# Fitting a nanobody to the charged and apolar surface of GALT6

The site considered here on GALT6, a hydroxyproline O-galactosyltransferase from Arabidopsis thaliana, mixes lysines and arginines with methionines and aromatic rings. A binder has to cover the apolar parts without stripping water from charged groups and leaving them unpaired. All structures and binding outcomes below are computed predictions, and none comes from an experiment.

The target sequence is: NIMELPCGLTLGSHITVVGKPRAAHSEKDPKISMLKEGDEAVKVSQFKLELQGLKAVEGEEPPRILHLNPRLKGDWSGKPVIEQNTCYRMQWGSAQRCEGWRSRDDEETVDGQVKCEKWARDDSITSKEEESSKAASWWLSRLIGRSKKVTVEWPFPFTVDKLFVLTLSAGLEGYHVSVDGKHVTSFPYRTGFTLEDATGLTINGDIDVHSVFAG

The starting nanobody is: QLQLQESGPGLVKPSETLSLTCTVSGGSISSRSYYWGWIRQPPGKGLEWIGHIDYSGSTYYNPSLENRVTISVDTSKNQFSLKLSSVTAADTAVYYCARGMFYYWNDVVFSHRGQGTLVTVSS

Modelled complex:
Amino acid sequence: NIMELPCGLTLGSHITVVGKPRAAHSEKDPKISMLKEGDEAVKVSQFKLELQGLKAVEGEEPPRILHLNPRLKGDWSGKPVIEQNTCYRMQWGSAQRCEGWRSRDDEETVDGQVKCEKWARDDSITSKEEESSKAASWWLSRLIGRSKKVTVEWPFPFTVDKLFVLTLSAGLEGYHVSVDGKHVTSFPYRTGFTLEDATGLTINGDIDVHSVFAG
Amino acid sequence: QLQLQESGPGLVKPSETLSLTCTVSGGSISSRSYYWGWIRQPPGKGLEWIGHIDYSGSTYYNPSLENRVTISVDTSKNQFSLKLSSVTAADTAVYYCARGMFYYWNDVVFSHRGQGTLVTVSS
Repeated sequence: NIMELPCGLTLGSHITVVGKPRAAHSEKDPKISMLKEGDEAVKVSQFKLELQGLKAVEGEEPPRILHLNPRLKGDWSGKPVIEQNTCYRMQWGSAQRCEGWRSRDDEETVDGQVKCEKWARDDSITSKEEESSKAASWWLSRLIGRSKKVTVEWPFPFTVDKLFVLTLSAGLEGYHVSVDGKHVTSFPYRTGFTLEDATGLTINGDIDVHSVFAG
Repeated sequence: QLQLQESGPGLVKPSETLSLTCTVSGGSISSRSYYWGWIRQPPGKGLEWIGHIDYSGSTYYNPSLENRVTISVDTSKNQFSLKLSSVTAADTAVYYCARGMFYYWNDVVFSHRGQGTLVTVSS
């Protein structure tokens, strides 16, 4: 673990991570995408931040109470996304995907915050506009008058080689993630875990971690 | 909807080979998006990954078991199987077949699991 939390978390706790995402690298075995025929690799830049608990049974991996996975490059959708989940006893829960404008989780809130903030400027996903039936339906919806939300100037919160300050906080209903002072995602607590169970923090992937501290 | 069903003998004699089959319905075992694996839980102990096989036929095994494990696929029956040779009482466990997805982080973790079948190794 990059940080031990010997007493876990409590309501109102927060963890601050100062880091810098690395440039994409060629990955021959990309887990978040598939190689297309004729390609030998995919460009990938991604990292994860995980709150982990103590293993209750010798021989098992610690629970991953919160798995926060920003994907700057290489996701199967062709766009930057943030995926969140829980992993316990070798099994993922239901993923929460923040895709910037089309998250089906937008309607529910966690402590009054949306699960996924929007950062996409335009639904015109150049490499994805050529998907036939979805692209046609998506374009029609955009033209009818909802397209103005796609002019939102708020970008994806992580930029390669740019230092960021991420704050993870424990609210009443879930975890809240802000980057550079702006809310990005909220992840509701999942059954079977309390805040005191979160005894470790790990950070891995295409990231240089500069500092981590709890408040 | 995806369903995974384990089948095979519930009792195996020491030194023999444990053989289980997982029948997949509601999905294709040939899909490039998934890998297929086995996990087990001995009585009173934690879950242990045994191994998995991907769409290309590449196999990956737990190093503690790798000299005794074979995982294979029968695409015509939409099934995959486990053979564990030279079993002892320590191999008594509930065995689960499982499906993992490539679209998650790069770990040996599954998204779906069968109901499990108890295999007892006893003379």

Numbering is sequential along each chain and follows no antibody scheme. Each round edits the best design so far, the incumbent, and is judged against it.

## CDR3 across the target's strands and loops

At the start, the binder's third hypervariable loop, CDR3, supplies most of the interface. Its W105 lies on the target's strands, its D107 pairs with target K48 and R64, and its F110 makes main-chain hydrogen bonds with target M90 and W92.

In round 1, W105Q/S111E is predicted to be tolerated, and the incumbent stays. The tryptophan covers target Q46, F47, K48, H67 and N69, whereas glutamine keeps only K48. Binder E111 just grazes target Q91 and W92. The contacts do not explain why giving up so much packing costs so little.

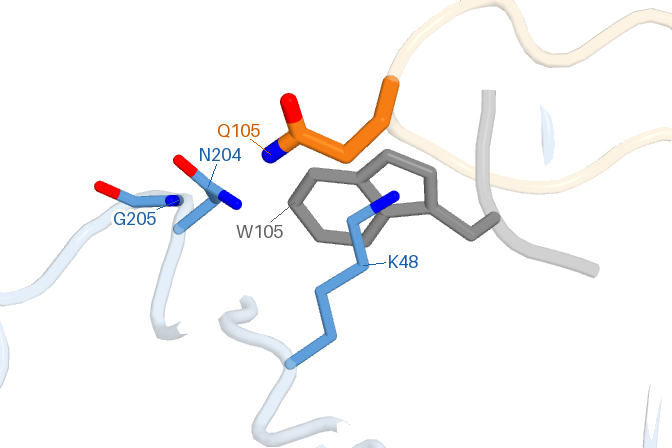
W105Q near target K48, N204 and G205, with the old binder laid onto the new pose, the old side chain gray, the new one orange and target residues blue. These views use one predicted model apiece and draw its polar contacts as dashes; only those that persist from model to model count as bonds in the text.

Round 2 tries S33M/S111E, which leaves predicted binding about level and is not kept. In CDR1, the serine brushes target M34, but the longer methionine finds no steady partner. Binder E111 gains a backbone hydrogen bond to target Q91, while binder R32 leaves target M34. Small gains and losses may simply cancel.

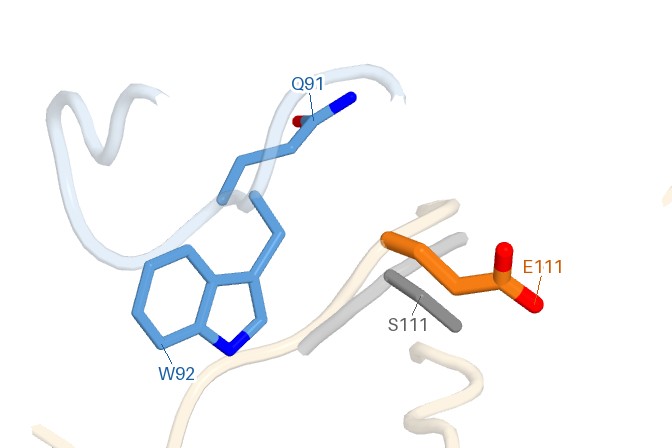
S111E beside target Q91 and W92.

Y104M/S111V, in round 3, is likewise predicted to be tolerated without displacing the incumbent. Methionine keeps the tyrosine's contact with target W92 but loses target E83, and the valine now also rests against W92. That indole seems to accept various apolar neighbours.

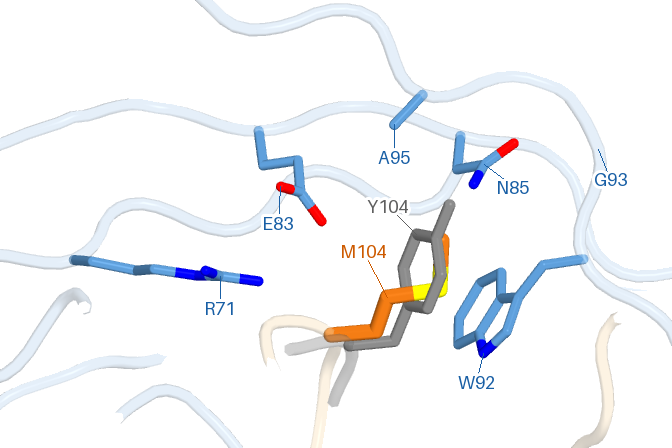
Y104M among target R71, E83, N85 and W92.

## The target's methionine-bearing loops

Round 4 introduces V109L/S111D, giving a better predicted binder and a new incumbent. Leucine sits against target C87, M90 and W92, as valine does, though it gives up Q91. Binder D111 remains peripheral, and binder D107 loses its salt bridge to target K48. The larger leucine may fill the apolar patch more snugly, but neither edit is tested alone.

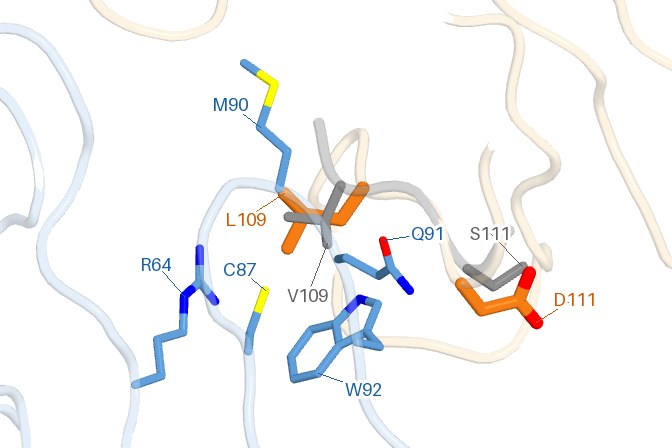
V109L and S111D with target C87, M90, Q91 and W92.

In round 5, F102H/L109P/H112N is predicted to be damaging and is dropped. Histidine loses the phenylalanine's packing against target M34, and binder Y103 comes away from target S33. Proline retains the leucine's partners, while binder position 112 still only skims target Q91. Lost packing could be responsible, as could proline's constraint on the backbone beside binder F110.

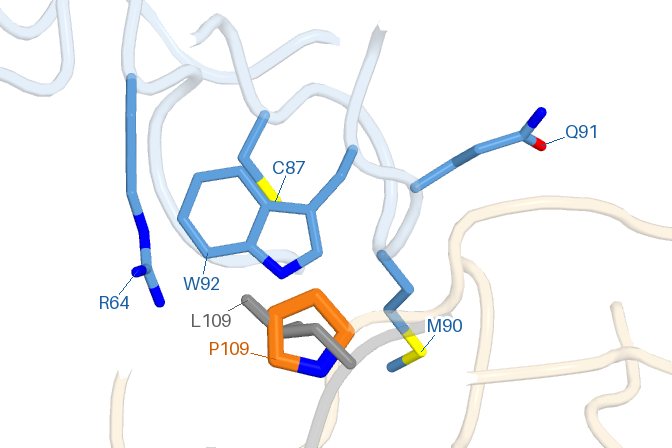
L109P against target C87, M90 and W92.

Round 6, F102H/Y104S/F110Y, yields a poorer predicted binder, so the incumbent holds. This time the histidine is well engaged, lying against target K31, I32 and M34 and bonding to the K31 backbone. Binder Y110 preserves the main-chain pairing. Serine, however, cannot reproduce the tyrosine's packing on target E83 and W92, a plausible cost that this combination does not isolate.

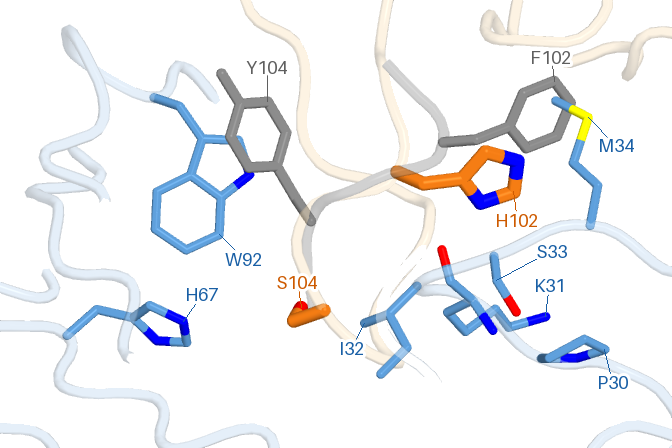
Y104S and F102H with target K31, I32, M34, H67 and W92.

## The middle of CDR3 and the basic patch

F102Q/W105Y/N106E is predicted to be neutral in round 7 and is not carried forward. Glutamine stays on target M34, and the tyrosine covers less than tryptophan does, retaining target Q46 and K48. Binder E106 forms salt bridges with target K48 and R64 as binder D107 loses its bridge to R64. The basic pair apparently accepts a carboxylate from a neighbouring position.

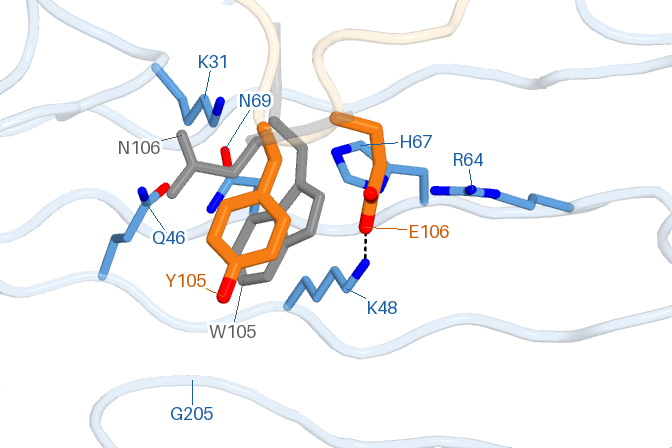
W105Y and N106E near target Q46, K48 and R64.

Round 8 brings M101R/F102Y/Y103D, which is predicted to be advantageous and becomes the incumbent. The edited residues themselves lose contact: the old aromatic pair covers target S33, M34 and W76, whereas the new residues touch the target only lightly. Elsewhere, binder D107 regains target K48, binder Y104 moves from target E83 and W92 to Q46, and binder F110 settles against target M90. The benefit may come from reseating the loop, with no single edit to credit.

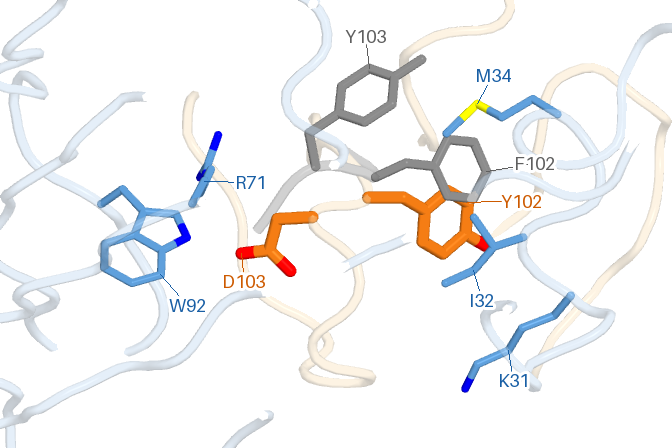
Y103D and F102Y near target K31, I32, M34, R71 and W92, with the old binder laid onto the new pose.

Round 9 makes the single edit D107M, and the result is a far poorer predicted binder. Methionine still lies against target R64, but the salt bridges to target K48 and R64 vanish, and binder I39 and L109 lose target M90. New contacts from binder R32 do not compensate. The likely lesson is that these basic side chains need a countercharge when covered, and the aspartate stays.

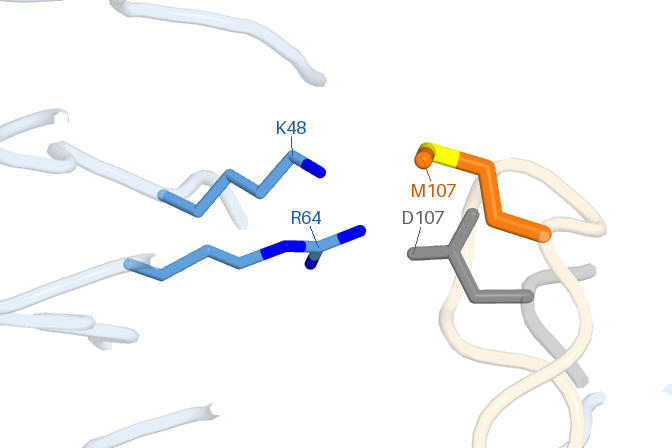
D107M facing target K48 and R64.

## The flanks of CDR3

In round 10, Y102F/L109V is predicted to be severely damaging and is discarded. The nanobody adopts a different pose, with F102 taking the leucine's place on target C87, M90 and W92, and V109 displaced to target K31. Both binder residues occur in the starting design, so their effect evidently depends on the surrounding loop. Perhaps phenylalanine now outcompetes the small valine for the apolar patch.

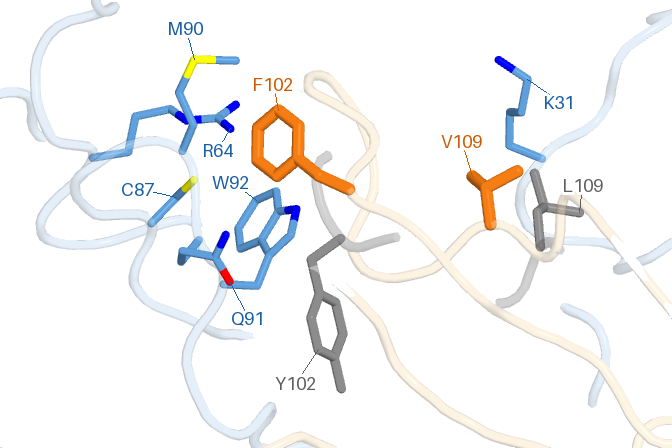
Y102F and L109V with target K31, C87, M90 and W92, the old binder superposed on the new pose.

Y102F/D111R, in round 11, also makes a much poorer predicted binder and is set aside. In the incumbent, Y102 only brushes target K31 and I32, and D111 target Q91 and W92. The variant cannot be placed reliably, so its contacts offer no explanation. Y102F is shared with the previous round, but the charge reversal could matter just as much.

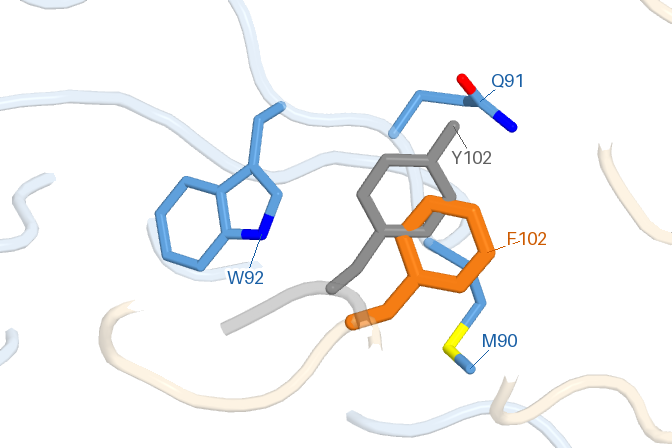
Y102F with target M90, Q91 and W92, the old binder superposed on the new pose.

## The strand surface and the CDR1 rim

Round 12 tests W105E alone, which is predicted to be strongly damaging and leaves the incumbent in place. The tryptophan spans target Q46, F47, K48, N204 and G205, and with glutamate no dependable binding geometry emerges. Glutamine and tyrosine are tolerated here in earlier combinations, so losing the indole may not be the whole story. Burying a carboxylate may be costly even near target K48, or the reseated loop may rely more on tryptophan.

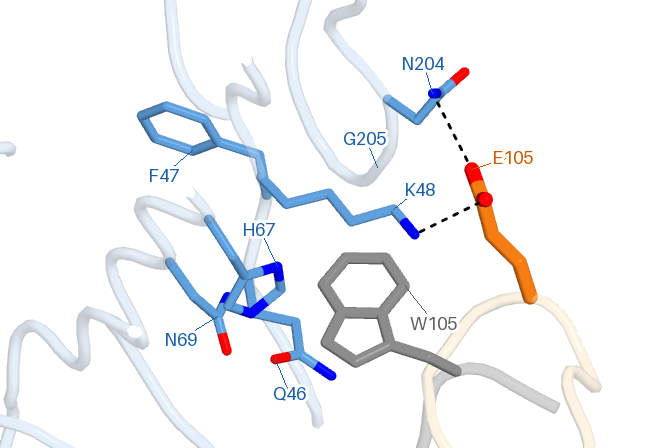
W105E among target Q46, F47, K48, N204 and G205.

With D107E, round 13 produces a better predicted binder, which takes over as incumbent. The salt bridges to target K48 and R64 persist, and binder Y104 gains packing against target I32. Since the charge is unchanged, the extra methylene presumably lets the carboxylate reach its partners while the loop sits more comfortably.

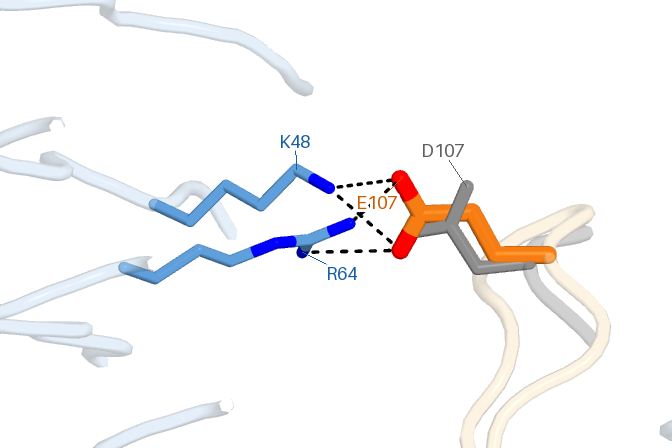
D107E facing target K48 and R64.

In round 14, the binder edit S33I is predicted to be slightly advantageous and is kept. The serine has no stable partner, and isoleucine merely grazes target L35. Around it, binder D54 gains a hydrogen bond to target S33, binder Y60 meets target K31 and binder R101 meets target W76, while binder Y102 and Y104 lose some contacts. The small gain may reflect this redistribution more than the isoleucine's own contact.

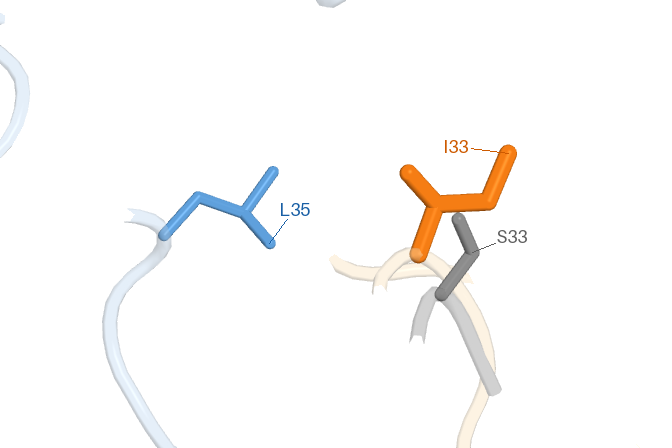
The binder edit S33I beside target L35.

## The whole interface

The round 14 design is the best overall, carrying S33I/M101R/F102Y/Y103D/D107E/V109L/S111D. It is a far better predicted binder than the start, with a confidently modelled interface.

Its sequence is: QLQLQESGPGLVKPSETLSLTCTVSGGSISSRIYYWGWIRQPPGKGLEWIGHIDYSGSTYYNPSLENRVTISVDTSKNQFSLKLSSVTAADTAVYYCARGRYDYWNEVLFDHRGQGTLVTVSS

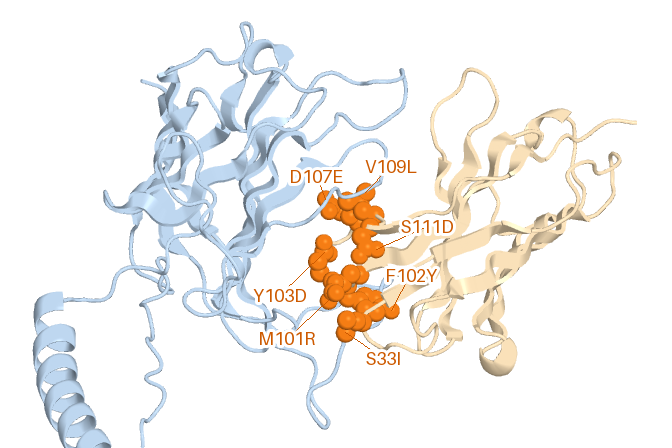
The final complex, with the target pale blue, the binder pale orange and side chains that differ from the start as orange spheres.

The predictions favor an acid facing target K48 and R64, with glutamate the best tried at binder position 107. They favor keeping tryptophan at binder 105 over the strands, although uncharged polar replacements pass in some combinations. The best designs put leucine at binder 109 on target C87, M90 and W92, next to the main-chain pairing of binder F110. Framework I39 and W49 help cover target M90, while CDR2 and binder Y102 engage the target loop from P30 to S33.

They disfavor an apolar replacement for the acid at binder 107 and a carboxylate at 105. With less certainty, because these edits come in groups, they also argue against proline at binder 109, serine at 104, arginine at 111, and removing the Y102 hydroxyl once the loop has been reshaped.